# Editing a minibinder against a Roadblock/LAMTOR2 domain protein

The binder covered a largely hydrophobic surface on a Roadblock/LAMTOR2 domain-containing protein from Teredinibacter turnerae, formed by a leucine-rich helix and the neighbouring strands and loops.

Target: MSQLHLKRALLELSLEHGVIGCALVATDTGFVFASTLVQSEFEIIAESARDYWILHTKNTQAFDRLGDVRNISVQHQKGLLNVQPCDDQTLLVTLAKLGHVQWQNWPEKVANLAKNLSVSAN

Starting binder, 68 residues: PTPEEEAQAIQNAEDMVIMQVIIDHVYEEGPPDEELDRIIDLGRIFIDNQKIYDTLVAIIEAFRAAHN

Predicted starting complex, target first:
Amino acid sequence: MSQLHLKRALLELSLEHGVIGCALVATDTGFVFASTLVQSEFEIIAESARDYWILHTKNTQAFDRLGDVRNISVQHQKGLLNVQPCDDQTLLVTLAKLGHVQWQNWPEKVANLAKNLSVSAN
Amino acid sequence: PTPEEEAQAIQNAEDMVIMQVIIDHVYEEGPPDEELDRIIDLGRIFIDNQKIYDTLVAIIEAFRAAHN
């Protein structure tokens, strides 16, 4: 990743109080192409998070009355895994401490991150 | 300059911007000690140049000392 704007945006998300770290994951492959999570074990976590998203999209007809999915959150005993779409090809996977992150504010933050994906790709 | 020298200069400039973003965050938010430790770890991830990283750590440690 050579684009400063994408790095800066990801860093700013990871600096949020309660965030352990974030990863950008290709929806179709599970490839982690940017991360603030250093250990190889987080690749497994990101791939697993992508699997949650894929499973949900296989069942979209069952949920049509609820409208489009916004995100998937999985609460564990000691933390939370959040999966949000950045664009058609990219998911943002976030690990966070329980009870600190205000997830209602995240759609705007993810939209800002997605703008930097377009700039980096260009 | 060679392509390698240009790439290193670009990386150093990016490292300086990253350091400034972190420093601005620390002074604006005044994070507690455990968050400062995590922020130092983020600096390790994003900053390639060791001298720039060491500078960031020194600045964060000075902040810690002033607020303890």
């Amino acid at each position: 990743m050579s684009q400063l704007h994408l790095k800066r945006a990801l860093l700013e998300l990871s600096l949020e109080h309660g965030v352990i770290g974030c990863a950008l994951v290709a929806t179709d492959t599970g490839f982690v192409f940017a991360s603030t999570l250093v250990q190889s074990e987080f690749e497994i976590i990101a791939e697993s998070a992508r699997d949650y998203w894929i499973l949900h999209t296989k069942n979209t007809q069952a949920f049509d009355r609820l409208g489009d999915v916004r995100n998937i959150s999985v609460q564990h005993q000691k933390g939370l895994l959040n999966v949000q779409p950045c664009d058609d090809q990219t998911l943002l996977v976030t690990l966070a401490k329980l009870g600190h992150v205000q997830w209602q504010n995240w759609p705007e933050k993810v939209a800002n991150l997605a703008k930097n994906l377009s700039v980096s790709a260009n | 300059p060679t392509p390698e020298e240009e790439a290193q200069a670009i990386q150093n400039a990016e490292d300086m911007v990253i350091m400034q973003v972190i420093i601005d965050h620390v002074y604006e938010e005044g994070p507690p000690d455990e968050e400062l430790d995590r922020i130092i770890d983020l600096g390790r991830i994003f900053i390639d140049n060791q001298k720039i990283y060491d500078t960031l750590v020194a600045i964060i440690e000075a902040f810690r000392a002033a607020h303890n």

The binder's first helix lay against target Leu4, Arg8, Leu11 and Leu15, while its second reached from target Leu11 and Leu15 to Thr36 and Val38. Each variant carried two binder edits and was compared with the parent sequence, the best design up to that point. All structures and binding outcomes were computed, and none was measured.

## Ile10 to Glu and Leu42 to Tyr

Ile10 to Glu with Leu42 to Tyr was predicted to favor binding. Tyr42, on the second helix, kept the leucine's contacts with target Leu11, Ser14 and Leu15, added Thr36, and hydrogen-bonded to the backbone of Ser14 and Ile20. Binder Asp41 also gained contact with target Val38. Neither residue at position 10 held a contact, so the tyrosine, a nonpolar ring with a polar tip, was the likelier cause. Both edits were carried forward.

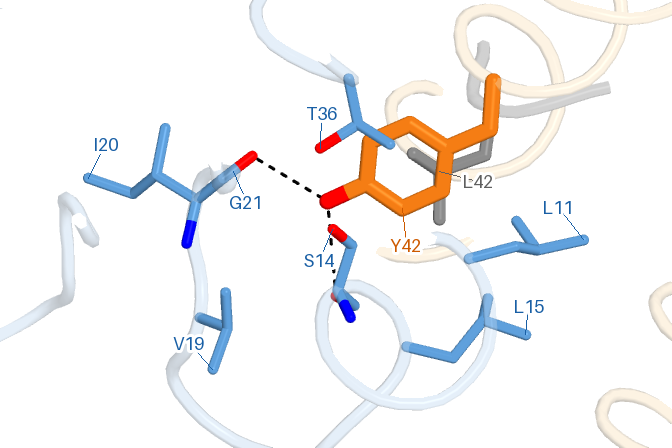
Leu42 to Tyr near target Leu11, Ser14, Leu15 and Ile20, with the old side chain gray, the new one orange and target residues blue. Throughout, dashed lines are the polar contacts of just the one model drawn; the text goes by what most predictions agree on, which may be fewer bonds.

## Asp41 to Asn and Tyr42 to Leu

With Asp41 to Asn and Tyr42 to Leu, the complex was expected to form less readily. Leu42 touched only target Ser14 and Leu15 and, lacking a hydroxyl, lost the backbone hydrogen bonds. Asn41 lost target Val38, and binder Arg38 lost target Ile20. The parent sequence was kept.

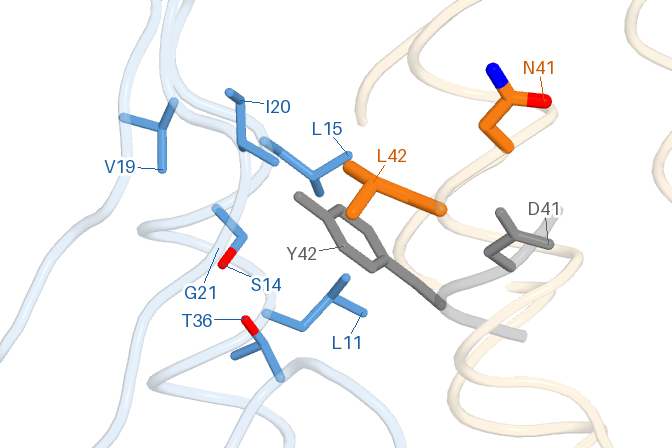
Tyr42 to Leu and Asp41 to Asn, with target Leu11, Ser14, Leu15 and Ile20.

## Ile18 to Thr and Asp41 to Ile

Ile18 to Thr with Asp41 to Ile pushed predicted binding sharply downward, and the binder could not be placed reliably. Ile18, on the first helix, had rested against target Leu4 and Leu11, which a smaller, more polar threonine probably covered poorly. Replacing Asp41 beside target Val38 may also have contributed.

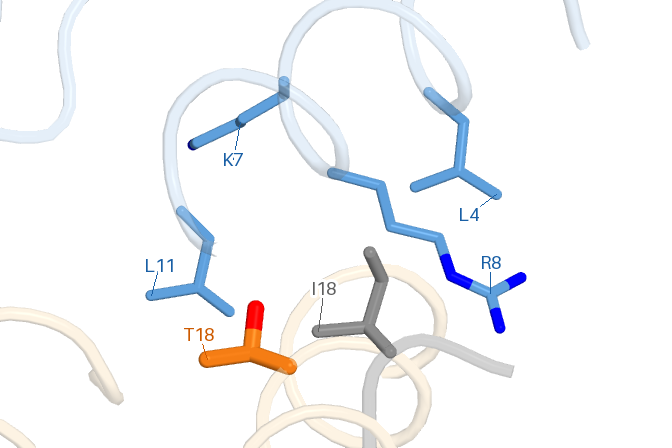
Ile18 to Thr, with target Leu4, Lys7, Arg8 and Leu11.

## Val21 to Ile and Tyr42 to Leu

For Val21 to Ile with Tyr42 to Leu, modelled affinity fell steeply. Ile21 met target Arg8 and Leu11 as valine had. Leu42 retained the tyrosine's side-chain packing partners but lost its hydrogen bonds, suggesting that nonpolar contact alone was insufficient. Binder Arg38 and Asp41 also lost target Ile20 and Val38, respectively.

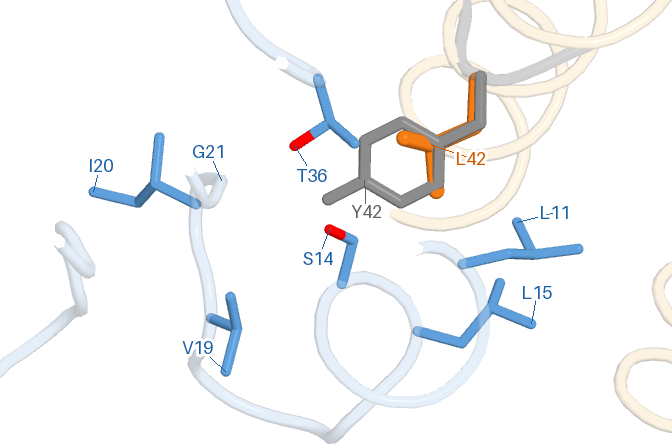
Tyr42 to Leu, with target Leu11, Ser14, Leu15, Ile20 and Thr36.

## Glu14 to Asp and Ile39 to Leu

Glu14 to Asp with Ile39 to Leu left predicted binding about where it was. The shorter Asp14 still reached target Leu4, while Leu39 only grazed target Leu15, against which isoleucine had packed. These conservative edits appeared tolerable but were not adopted.

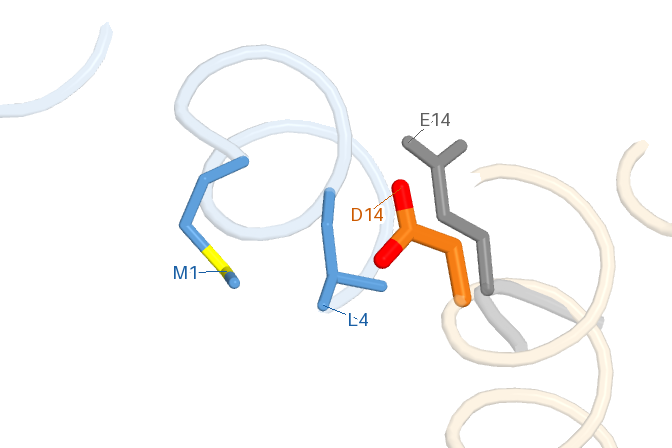
Glu14 to Asp, with target Met1 and Leu4.

## Pro3 to Glu and Arg38 to Tyr

The computed effect of Pro3 to Glu with Arg38 to Tyr was favorable. Tyr38 kept contact with target Ile20 but gave up the arginine's hydrogen bonds to the Ser14 and Val19 backbone. Binder Glu35 gained hydrogen bonds to target His17 and the Gly18 backbone, and binder Ile45 reached target Leu37, although Asp41 lost target Val38. Position 3 had no lasting contact, so the gain may have come from the second helix settling differently. This variant became the parent sequence.

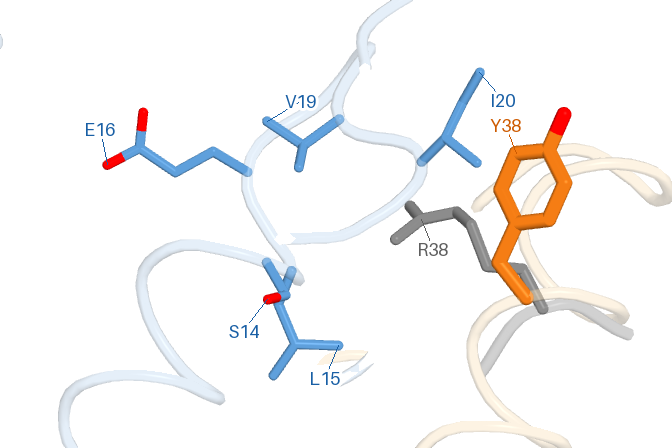
Arg38 to Tyr, with target Ser14, Val19 and Ile20.

## Glu10 to Lys and Glu35 to Phe

After Glu10 to Lys and Glu35 to Phe, the complex was predicted to form far less readily, with no dependable binding position. In the parent sequence, Glu10 hydrogen-bonded to the backbone of target Met1, and Glu35 to target His17 and Gly18. A phenylalanine side chain cannot make such bonds, and the charge reversal at position 10 may have added to the loss.

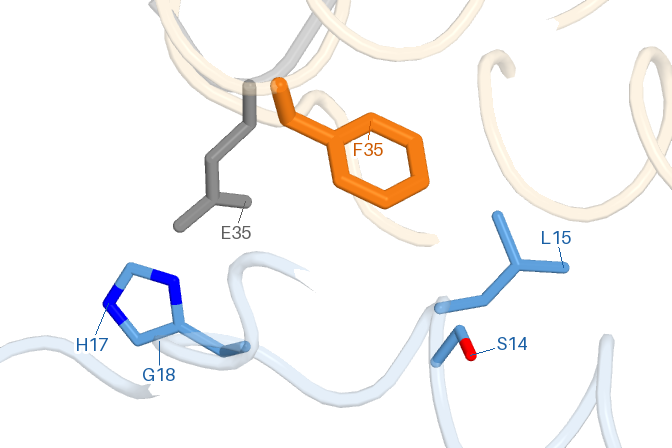
Glu35 to Phe, overlaid on the parent sequence's pose, with target His17 and Gly18.

## Glu35 to Asp and Tyr42 to Leu

Glu35 to Asp with Tyr42 to Leu drove modelled binding far down. Asp35 kept a hydrogen bond to target His17 and paired with Lys97, but lost Gly18. Leu42 lost target Ile20 and the backbone bonds, while binder Ile45 and Phe46 lost target Leu37 and Ser35. New links from binder Glu14 to target Lys7 and from Tyr38 to the target Ile20 backbone evidently did not compensate.

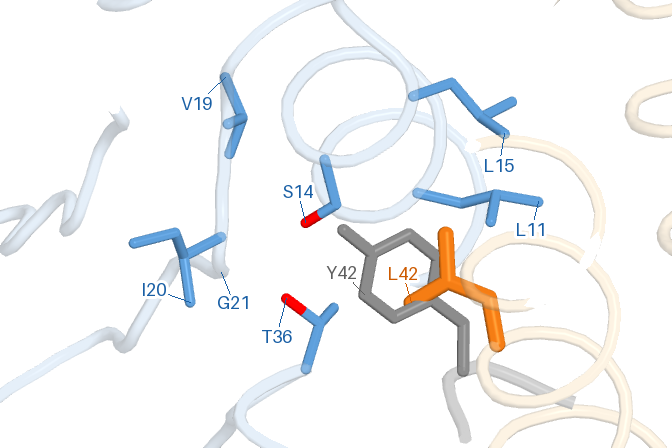
Tyr42 to Leu, with target Ser14, Leu15, Ile20 and Thr36.

## Glu14 to Trp and Arg44 to Val

For Glu14 to Trp with Arg44 to Val, expected affinity dropped greatly and the binder's placement became uncertain. Glu14 had lain against target Leu4, whereas Arg44 only brushed target Val38. The bulky indole may have crowded the first helix, or valine, a poor helix former, may have unsettled the second.

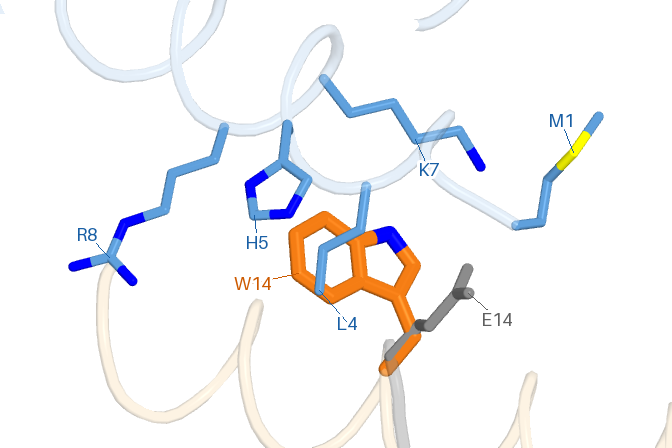
Glu14 to Trp, overlaid on the parent sequence's pose, with target Leu4, Lys7 and Arg8.

## His25 to Val and Tyr38 to Asp

His25 to Val with Tyr38 to Asp greatly reduced predicted binding and left no trustworthy model of the complex. His25, on the first helix, had both touched target Leu15 and hydrogen-bonded to its backbone, a bond valine's side chain cannot make. Asp38 put a short, charged group where a ring had covered target Ile20. Either edit could have been responsible.

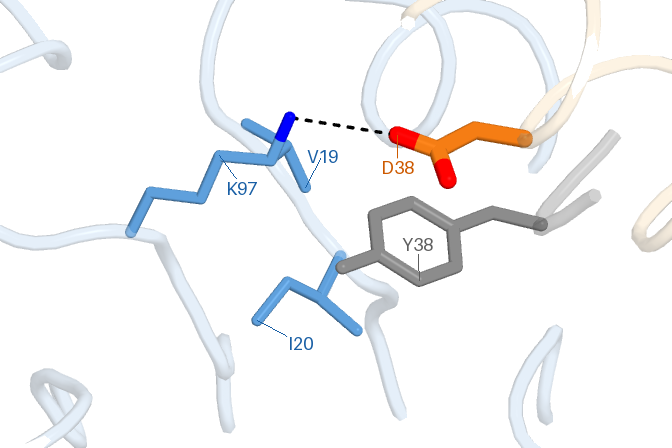
Tyr38 to Asp, with target Val19, Ile20 and Lys97.

## His25 to Phe and Glu35 to Gln

His25 to Phe with Glu35 to Gln was computed to be strongly unfavorable, and no clear binding mode emerged. Phenylalanine kept a ring but lacked histidine's means of bonding to the target Leu15 backbone. Glutamine preserved the glutamate's reach toward target His17 and Gly18 but removed its charge. Their effects could not be separated.

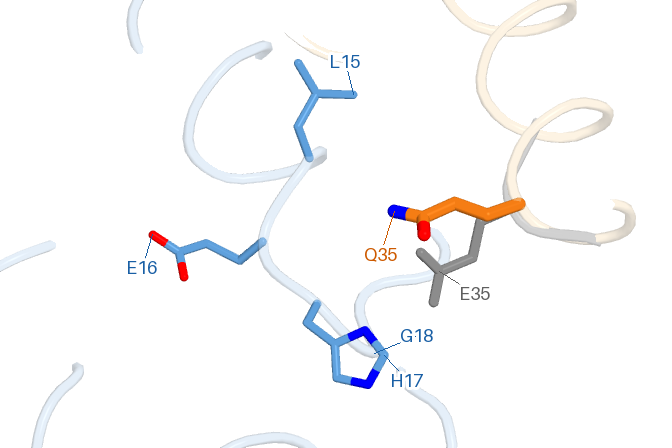
Glu35 to Gln, with target Leu15, Glu16, His17 and Gly18.

## Glu35 to Lys and Asp41 to Ser

With Glu35 to Lys and Asp41 to Ser, the complex was expected to form more readily. Lys35 exchanged the contacts with target His17 and Gly18 for hydrogen bonds to the backbone of Ser14, Glu16 and Val19, and lay against Leu15. Its amino group probably suited the carbonyls exposed at the end of the target helix. Ser41, like the aspartate, only skimmed target Val38. Both edits entered the parent sequence.

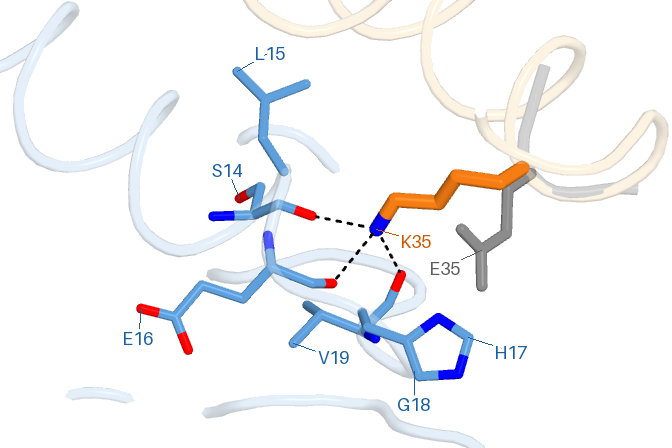
Glu35 to Lys, with target Ser14, Leu15, Glu16 and Val19.

## Gln11 to Asn and Glu34 to Arg

Gln11 to Asn with Glu34 to Arg sent predicted binding sharply lower. Glu34 had formed a salt bridge with target Lys97, whereas Arg34 held no contact, plausibly because like charges repel. Asn11 lost a marginal contact with target Lys7, and binder Tyr42 no longer packed against target Ile20.

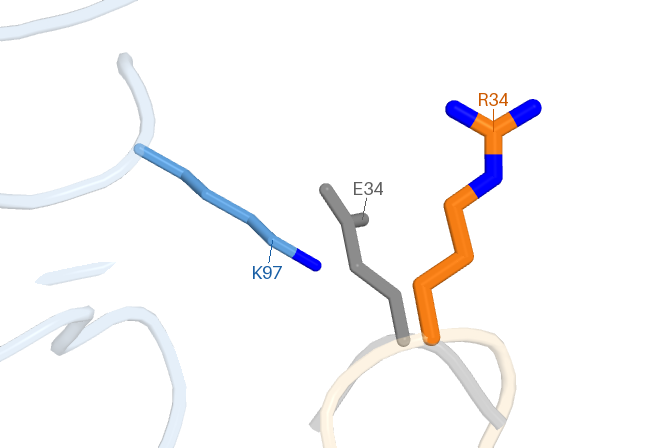
Glu34 to Arg, with target Lys97.

## Glu14 to Leu and Ile18 to Arg

For Glu14 to Leu with Ile18 to Arg, modelled affinity fell markedly and the docking was unreliable. Both original residues had touched target Leu4, and Ile18 also met Leu11. Arginine probably fitted badly, bringing positive charge to a leucine patch flanked by target Lys7 and Arg8, though Leu14 was not tested alone.

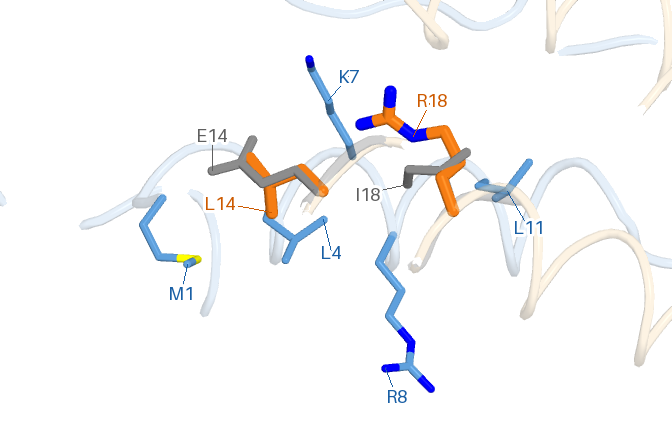
Ile18 to Arg and Glu14 to Leu, overlaid on the parent sequence's pose, with target Leu4, Lys7, Arg8 and Leu11.

## Glu10 to Ala and Ile39 to Pro

Glu10 to Ala with Ile39 to Pro cut predicted binding severely, leaving the binder without a well-defined position. Glu10 had only grazed target Met1, while Ile39 sat against target Leu15. Proline lacks the backbone amide hydrogen that a helix needs and probably distorted the second helix.

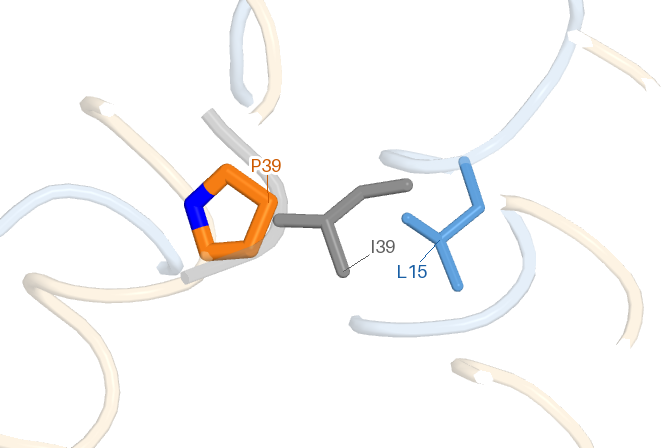
Ile39 to Pro, with target Leu15.

## His25 to Arg and Tyr42 to Leu

The modelled effect of His25 to Arg with Tyr42 to Leu was highly unfavorable, and the complex could not be modelled with confidence. The edits replaced residues that had hydrogen-bonded to the target backbone, His25 at Leu15 and Tyr42 at Ser14 and Ile20. Every variant that restored Leu42 fared worse, which implicated that edit without clearing Arg25.

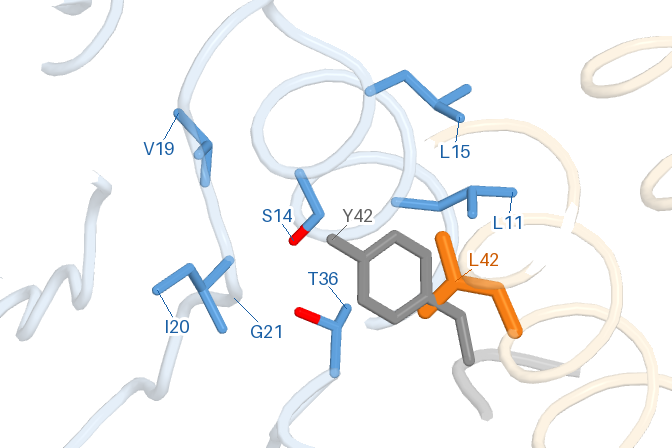
Tyr42 to Leu, with target Leu11, Ser14, Leu15 and Ile20.

## Glu14 to Gly and Ile39 to His

After Glu14 to Gly and Ile39 to His, the complex was predicted to form much less readily, and its geometry was uncertain. Glycine removed the side chain that met target Leu4 and may have loosened the first helix. Histidine brought a polar ring to the nonpolar contact with target Leu15.

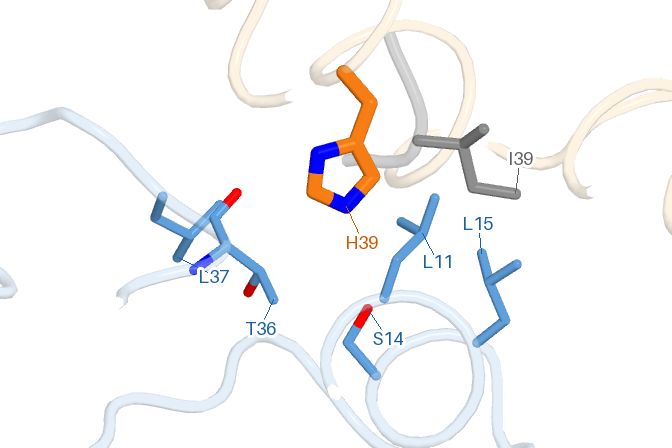
Ile39 to His, with target Leu11, Ser14 and Leu15.

## Val21 to Leu and Tyr38 to Arg

Val21 to Leu with Tyr38 to Arg moved computed binding in neither direction. Leu21 kept target Arg8 and Leu11 and added Glu12. Arg38 kept target Ile20 and formed a salt bridge with target Glu41, while binder Tyr42 stopped packing against Ile20. Gains and losses may have cancelled, and the parent sequence was retained.

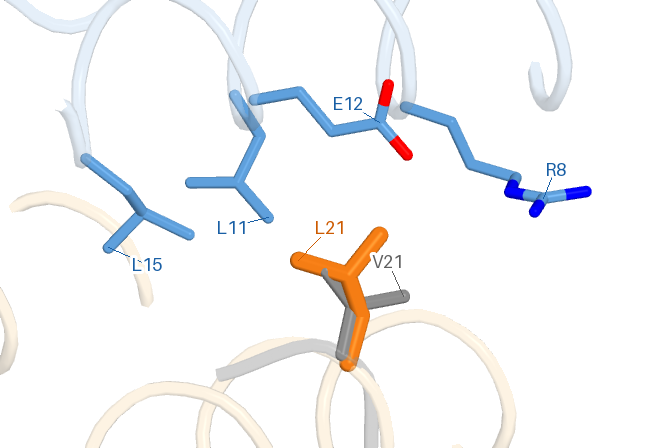
Val21 to Leu, with target Arg8, Leu11, Glu12 and Leu15.

## His25 to Glu and Glu34 to Met

For His25 to Glu with Glu34 to Met, expected affinity fell far, and no credible arrangement was found. Glu25 replaced the partner of target Leu15 with an acid near target Glu12 and Glu16, where repulsion was plausible. Uncharged Met34 could not preserve the salt bridge with target Lys97.

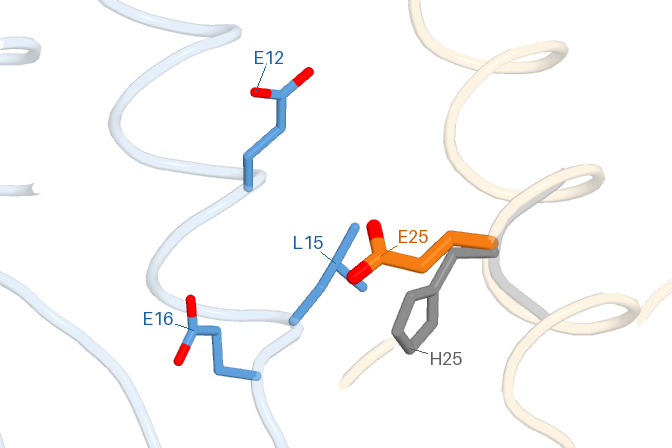
His25 to Glu, overlaid on the parent sequence's pose, with target Glu12, Leu15 and Glu16.

## The best design

The best design carried Pro3 to Glu, Ile10 to Glu, Glu35 to Lys, Arg38 to Tyr, Asp41 to Ser and Leu42 to Tyr. It was predicted to bind far better than the starting binder, with a confidently modelled interface.

Final binder: PTEEEEAQAEQNAEDMVIMQVIIDHVYEEGPPDEKLDYIISYGRIFIDNQKIYDTLVAIIEAFRAAHN

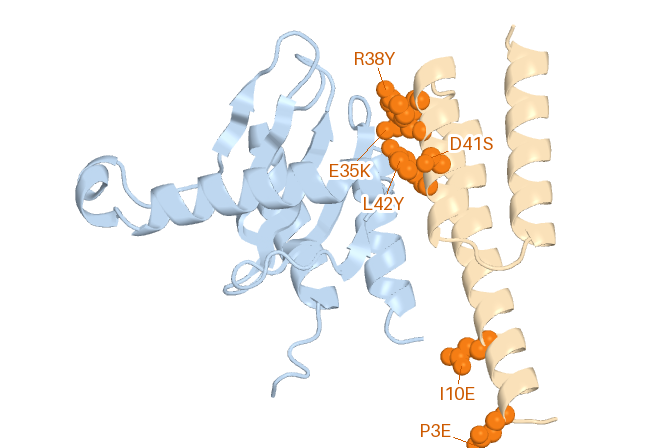
The final complex, with the target pale blue, the binder pale orange and side chains that differ from the start as orange spheres.

## What the target favored

Because edits came in pairs, preferences at single positions remained inferences. The predictions favored nonpolar cover of target Leu4, Leu11 and Leu15 by binder Val17, Ile18, Val21, Ile22 and Ile39, with Ile45 and Phe46 extending to target residues 35 to 38. Leucine appeared acceptable at binder positions 21 and 39, as did either acid at 14.

Around this core, the predictions favored side chains able to hydrogen-bond to the target backbone: binder Tyr42 to Ser14 and Ile20, Lys35 to Ser14, Glu16 and Val19, and His25 to Leu15. They also favored binder Glu34 opposite target Lys97, and tyrosine or arginine at binder position 38 against target Ile20.

The edits to avoid, on these predictions, were a return to Leu42, replacement of His25 or Glu34, polar or charged residues at 18, Phe, Asp or Gln at 35, Asp at 38, Pro or His at 39, and Trp, Leu or Gly at 14.